The target was a bromodomain-containing protein from Tritrichomonadida, possibly just one domain of it. The site was made up of helical residues and neighbouring loops, and the binder was a nanobody.

Target sequence: MLSEFDKTWCQKLLTELNKMPITMPFRQPVDPIRDSAPNYLEVIKTPMDLSTMKKKLLGDEYQTVESFIDDIKLICDNAKLFNGPNSMYALICDDIMNEVQKQYCEKAESADQEWFRSLNRAIAELQEHMRSAPADVSLSFKDAPMPDLSKLSEDQIIQIESELGGGTIDTLEKKWMFLNESVRKKIMEISQ

Starting nanobody: QVQLVESGGGLVQPGGSLRLSCAASGFIIRDSFMSWVRQAPGEGFEWVSSILGDYRLTDGDSAKGRFTTSRDDAKNTLYLQMSNLQPEDTGVYYCATVRLYPGRFTYDSWGQGTQVTVSS

Here is the predicted structure of the unmutated complex.
Amino acid sequence: MLSEFDKTWCQKLLTELNKMPITMPFRQPVDPIRDSAPNYLEVIKTPMDLSTMKKKLLGDEYQTVESFIDDIKLICDNAKLFNGPNSMYALICDDIMNEVQKQYCEKAESADQEWFRSLNRAIAELQEHMRSAPADVSLSFKDAPMPDLSKLSEDQIIQIESELGGGTIDTLEKKWMFLNESVRKKIMEISQ
Amino acid sequence: QVQLVESGGGLVQPGGSLRLSCAASGFIIRDSFMSWVRQAPGEGFEWVSSILGDYRLTDGDSAKGRFTTSRDDAKNTLYLQMSNLQPEDTGVYYCATVRLYPGRFTYDSWGQGTQVTVSS
Repeated sequence: MLSEFDKTWCQKLLTELNKMPITMPFRQPVDPIRDSAPNYLEVIKTPMDLSTMKKKLLGDEYQTVESFIDDIKLICDNAKLFNGPNSMYALICDDIMNEVQKQYCEKAESADQEWFRSLNRAIAELQEHMRSAPADVSLSFKDAPMPDLSKLSEDQIIQIESELGGGTIDTLEKKWMFLNESVRKKIMEISQ
Repeated sequence: QVQLVESGGGLVQPGGSLRLSCAASGFIIRDSFMSWVRQAPGEGFEWVSSILGDYRLTDGDSAKGRFTTSRDDAKNTLYLQMSNLQPEDTGVYYCATVRLYPGRFTYDSWGQGTQVTVSS
């Protein structure tokens, strides 16, 4: 049985797939008459579609995230088998599976890990925004690079931590751009 | 009434370029799954590329890096930019609307086609 975090992740992925224009043919089961594919069920032994996956997910029929992803692969493999490996569907399915793999590779293992990853992304975006400031905007921290922490002695670390007012050297990289100029200057002097 | 009119074909030397146009009327081209399809002399139809909204799909091996599909929503016109053309690219190029079914697809509306000939 999936954890609540994993089940929520699967539900979000399924919602995103249903929004992609290229998944429109996979959102409901194949009906051989309606879809003019009369031999479909003779060729495809295990039909699958996004609506069936939603029912299985809500019914707790997936034991792992990997088994959920396997059903997406089954949708794609069925389309490739019925239409051929060189068909438009094969290329559409490759694109769907590439997006699914990308999201699975980016998936966090827990809500806590997702929170820290989200925080780190926000910090990186802020830093990039600050580096791209227009020329007529003066940001004093642009000209004060952080010193190389790998070469510091124990005494230098203690002195730097005293200037941080309760912070540790571990937090310096994160805080550097927000320290006032006099504190940065002192830290630079200590680091020499 | 749905109409698709291709233009921009012609004779070009190997390595040359052409830009095909497909003017659409009777429907909004941005809302449709649109394709370029070609037919070489004596051959069946071969899918070249598709576009739906901002999504583009191009035949990998034969057209990769050489053909680019685009759309001008204001002019309701589909384009195919072809570069580095080779004699194997010779044929009639059509634009068509596509309907995707779970098990197959159809081309619902077609233009009359425009001839592309690549020879020295």

Every structure and outcome here was computed, and none was measured. Numbering runs sequentially along each chain, with no antibody scheme applied. Each mutant was compared with the parent sequence, meaning the best design up to that point.

## Mutant 1: Y55V

Judged against the parent sequence, Y55V had a looser predicted hold on the target. Tyr55, in the binder's CDR2, had rested against target Ile22 and Asp95 and hydrogen-bonded to that aspartate. Valine is shorter and has no hydroxyl, which may explain the loss, although the mutant could not be placed reliably.

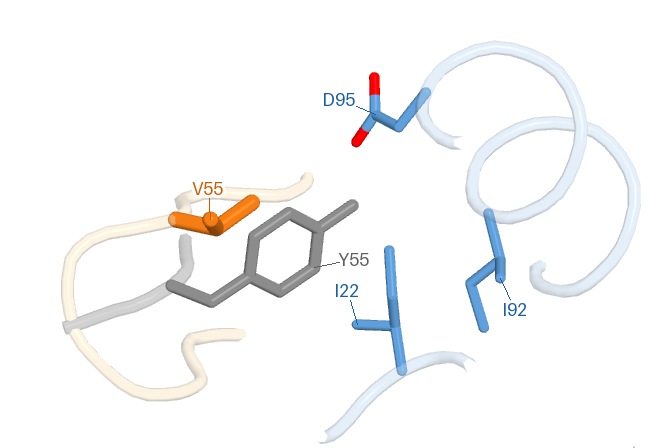
Y55V near target Ile22, Ile92 and Asp95, with the old side chain gray, the new one orange and target residues blue. In every panel, a dashed line is a polar contact in that particular model; a bond that most other predictions lack is treated as absent in the text.

## Mutant 2: S35Y

The predicted consequence of S35Y was weakened binding. The binder's Ser35, in CDR1, had only grazed target Met88. A tyrosine ring may have crowded that spot, but no dependable pose emerged to show it.

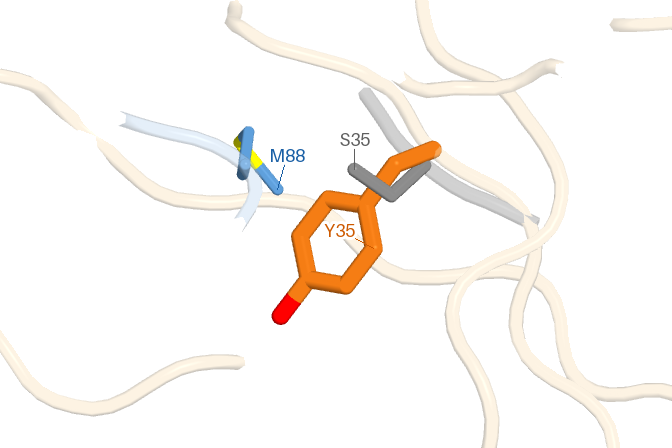
S35Y beside target Met88, with the mutant laid onto the parent's pose.

## Mutant 3: Y101N

Grafting Y101N onto the parent sequence greatly improved its predicted grip. In CDR3, asparagine gave up the tyrosine's packing against target Asp35 but kept the backbone hydrogen bond to target Tyr89. Binder Asp61 gained a hydrogen bond to target Asn86, and binder Pro102 settled against target Gln28, while binder Arg104 lost contacts with target Asp35 and Ser36. Removing the ring perhaps let the loop seat better. This mutant became the parent sequence.

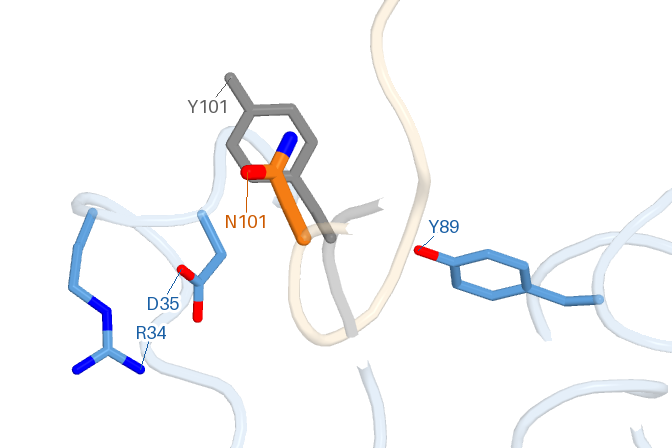
Y101N with target Arg34, Asp35 and Tyr89.

## Mutant 4: S35V and Y55R

With S35V and Y55R together, expected binding was far weaker than the parent's. The binder's small serine near target Met88 and its tyrosine on target Ile22 and Asp95 were both gone. The pose was uncertain, and the two effects could not be separated.

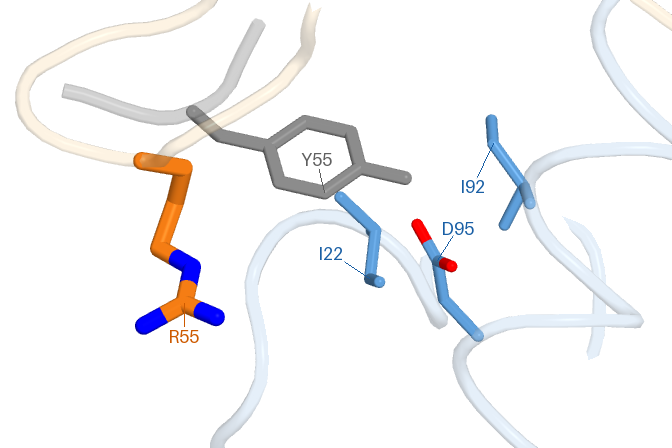
Y55R near target Ile22, Ile92 and Asp95, with the mutant laid onto the parent's pose.

## Mutant 5: N101R and F105E

After N101R and F105E, both in CDR3, modelled binding moved upward. Arg101 kept the backbone hydrogen bond to target Tyr89. Glu105, like the phenylalanine, lay against target Met88 and Tyr89 and bonded to Tyr89 through its backbone. Binder Leu100 now reached target Met24, and binder Arg104 hydrogen-bonded to target Asn83. Neither mutation could take sole credit, and both were carried forward.

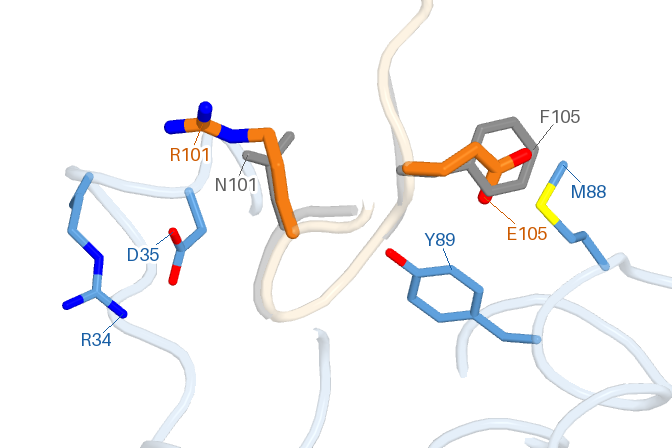
N101R and F105E with target Arg34, Asp35, Met88 and Tyr89.

## Mutant 6: E105L

E105L left the parent sequence the better predicted binder. Leucine still lay against target Met88 and Tyr89, but the backbone hydrogen bond to Tyr89 disappeared. Binder Asp61, Val98 and Leu100 also lost contacts with target Asn86, Met88 and Met24, respectively. Hydrophobicity alone apparently did not satisfy this position.

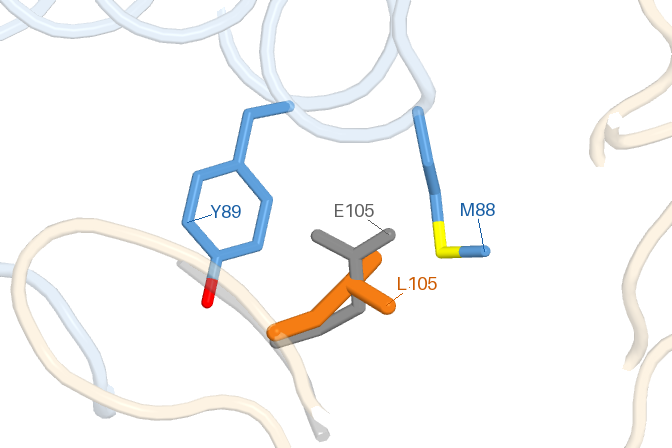
E105L against target Met88 and Tyr89.

## Mutant 7: G103S

The G103S mutant's predicted hold was looser than the parent's. Serine kept this CDR3 glycine's backbone hydrogen bond to target Asn83, touched target Val30 and bonded to the backbone of target Asp35. However, binder Leu100 left target Met24, and binder Arg104 traded its bond to target Asn83 for a backbone bond to target Tyr89. Those shifts may have outweighed the local gains.

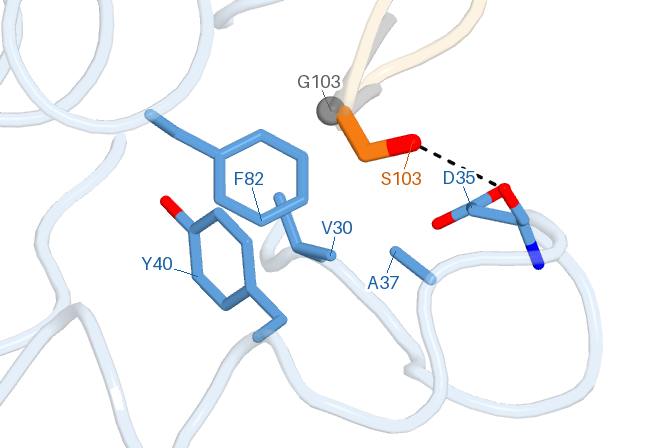
G103S among target Val30, Asp35, Ala37, Tyr40 and Phe82.

## Mutant 8: L57R

The computed consequence of L57R was greatly weakened binding. Leu57, in CDR2, had nestled against target Leu91 and Ile92. Arginine kept Leu91 and formed a salt bridge with target Asp95, but lost Ile92, and the binder's hydrogen bonds to target Asn86 and Asn83 went too. A charge pair was probably poor compensation for disturbing this hydrophobic patch.

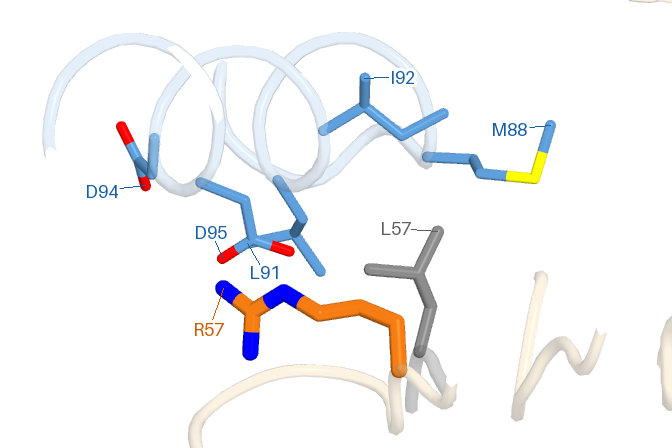
L57R with target Met88, Leu91, Ile92, Asp94 and Asp95.

## Mutant 9: T58F and R104F

Adding T58F and R104F sharply loosened the predicted grip. In CDR2, Thr58 had merely brushed target Leu91, whereas Phe58 packed against target Ile92. In CDR3, Phe104 could not make the arginine's hydrogen bond to target Asn83 and only skimmed target Ser36, Ala37 and Asn83. That poorly engaged ring may have contributed, but neither mutation was tested alone.

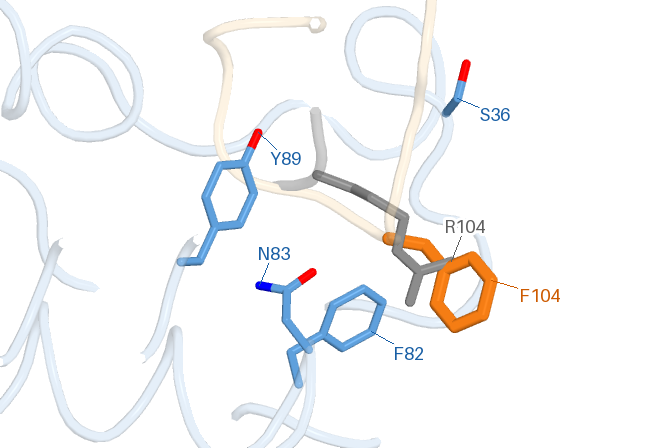
R104F near target Ser36, Phe82, Asn83 and Tyr89.

## Mutant 10: Y55R and D59S

For Y55R with D59S, expected binding was much weaker than the parent's. Arg55 formed a salt bridge with target Asp95 but lost the tyrosine's contact with target Ile22. Also in CDR2, Asp59 had lightly touched target Asn86 and Leu91, while Ser59 made no lasting contact. Losing the ring was a plausible cause, though the serine could have shared the blame.

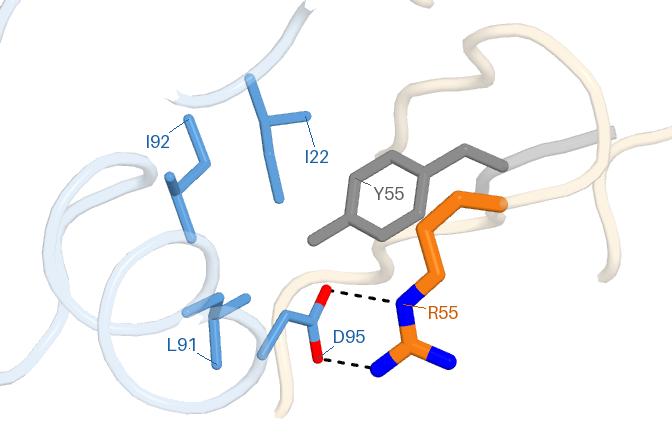
Y55R with target Ile22, Leu91, Ile92 and Asp95.

## Mutant 11: G103M

After G103M, modelled binding moved steeply downward. Methionine kept the backbone bond to target Asn83 and reached target Ala37 and Phe82. Meanwhile binder Val98, Leu100 and Pro102 came away from target Met88, Met24 and Val30, respectively, suggesting that the long side chain displaced the loop.

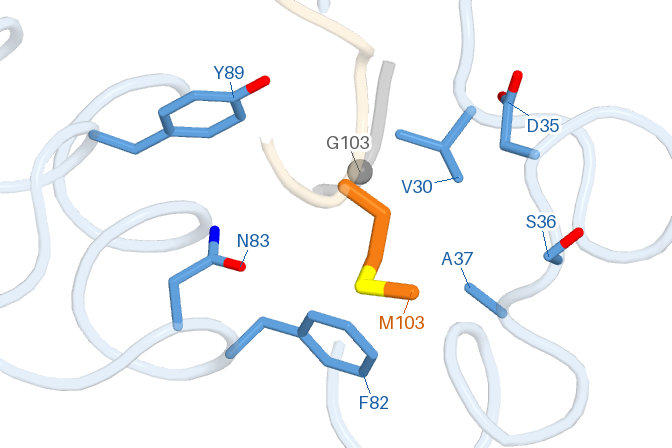
G103M among target Val30, Asp35, Ala37, Phe82 and Asn83.

## Mutant 12: G103V

With G103V, the parent sequence was roughly matched as a predicted binder. Valine retained the backbone bond to target Asn83 and fitted against target Val30, Ala37, Tyr40 and Phe82. Binder Leu100 gained target Ile22, but binder Pro102 lost target Val30, and binder Arg104 again swapped target Asn83 for Tyr89. Compact, nonpolar packing seemed just to offset the rearrangement, and glycine stayed.

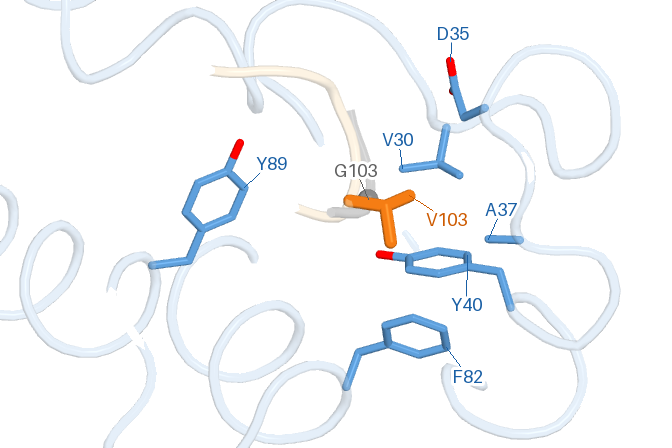
G103V among target Val30, Ala37, Tyr40 and Phe82.

## Mutant 13: Y55N

Against the parent sequence, Y55N had a far looser predicted hold. Asparagine can donate hydrogen bonds, but it probably lacked the reach and surface to span target Ile22 and Asp95 as tyrosine had. The binding geometry was too uncertain to check this.

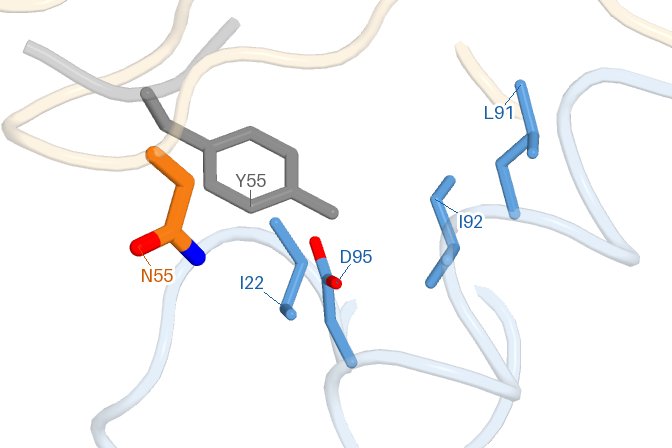
Y55N near target Ile22, Leu91, Ile92 and Asp95.

## Mutant 14: E105P

The predicted consequence of E105P was strengthened binding. Proline stayed against target Met88 and Tyr89, although the backbone bond to Tyr89 was lost, as was binder Arg104's bond to target Asn83. Binder Tyr107 now leaned on target Met88. Since leucine had touched the same target residues and fared poorly, proline perhaps helped by fixing the loop's shape. This mutant became the parent sequence.

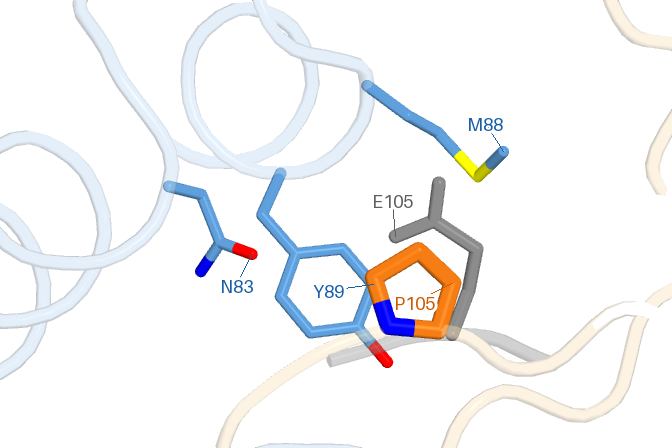
E105P with target Asn83, Met88 and Tyr89.

## Mutant 15: G103L and Y107D

Introducing G103L and Y107D greatly loosened the predicted grip. Leucine added bulk where the binder's backbone had met target Asn83, and aspartate put a charge where a CDR3 ring had covered target Met88. Either could have hurt, and no trustworthy pose was found.

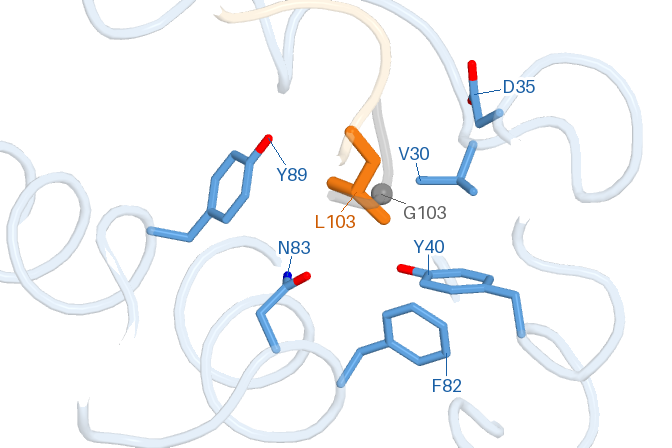
G103L near target Val30, Asp35, Tyr40, Phe82, Asn83 and Tyr89.

## Mutant 16: P105V

For P105V, expected binding was far weaker than the parent's. Valine still touched target Met88 and Tyr89, but binder Tyr107 lost its contact with Met88. With similar size and local packing, the difference plausibly lay in proline's restraint of the backbone.

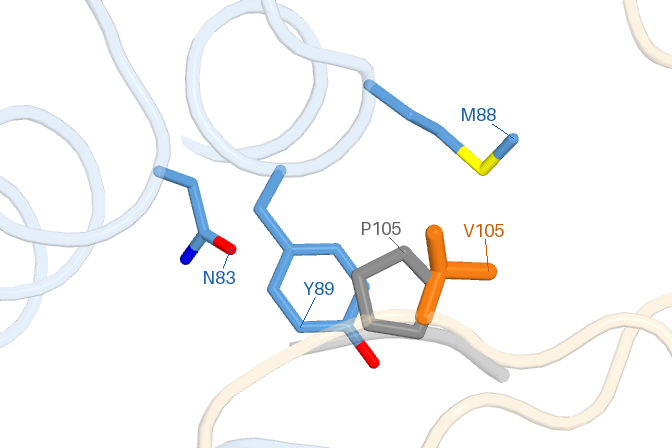
P105V with target Asn83, Met88 and Tyr89.

## What the predictions favored

The best design overall was mutant 14, which differed from the start by Y101R and F105P. It had a confidently modelled interface and much stronger predicted binding than the starting nanobody.

Final sequence: QVQLVESGGGLVQPGGSLRLSCAASGFIIRDSFMSWVRQAPGEGFEWVSSILGDYRLTDGDSAKGRFTTSRDDAKNTLYLQMSNLQPEDTGVYYCATVRLRPGRPTYDSWGQGTQVTVSS

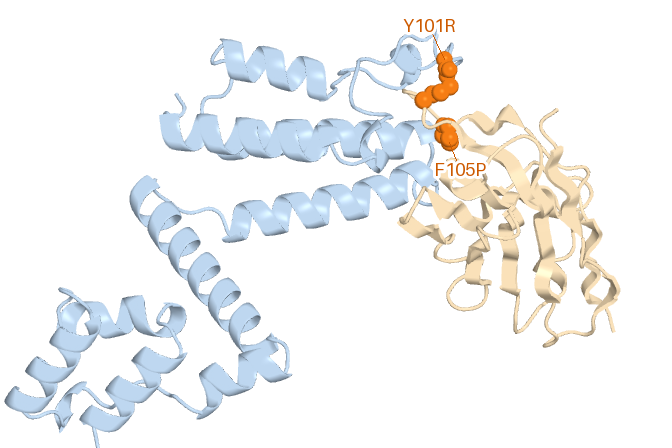
The final complex, with the target pale blue, the binder pale orange and side chains that differ from the start as orange spheres.

The predictions favored nonpolar cover for the target's Met88, Leu91 and Ile92, supplied by the binder's framework Trp47, along with Leu57, Val98, Pro105 and Tyr107. They also favored tyrosine at binder position 55, where it both packed against target Ile22 and hydrogen-bonded to target Asp95.

In CDR3, binder Leu100 covered target Met24 and Pro25, and binder Pro102 met target Gln28, Val30 and Asp35. The backbones of binder residues 101 and 103 bonded to target Tyr89 and Asn83, respectively. In the final model, binder Arg101 also made a salt bridge with target Asp35 and bonded to the backbone of target Arg34, though its own benefit was never isolated. Position 103 did best with glycine or valine, and position 105 with proline.

On the binder, the predictions argued against tyrosine at 35 or 101, serine or methionine at 103, and leucine or valine at 105. They also argued against giving up hydrophobic packing at 55 or 57 for a salt bridge with target Asp95.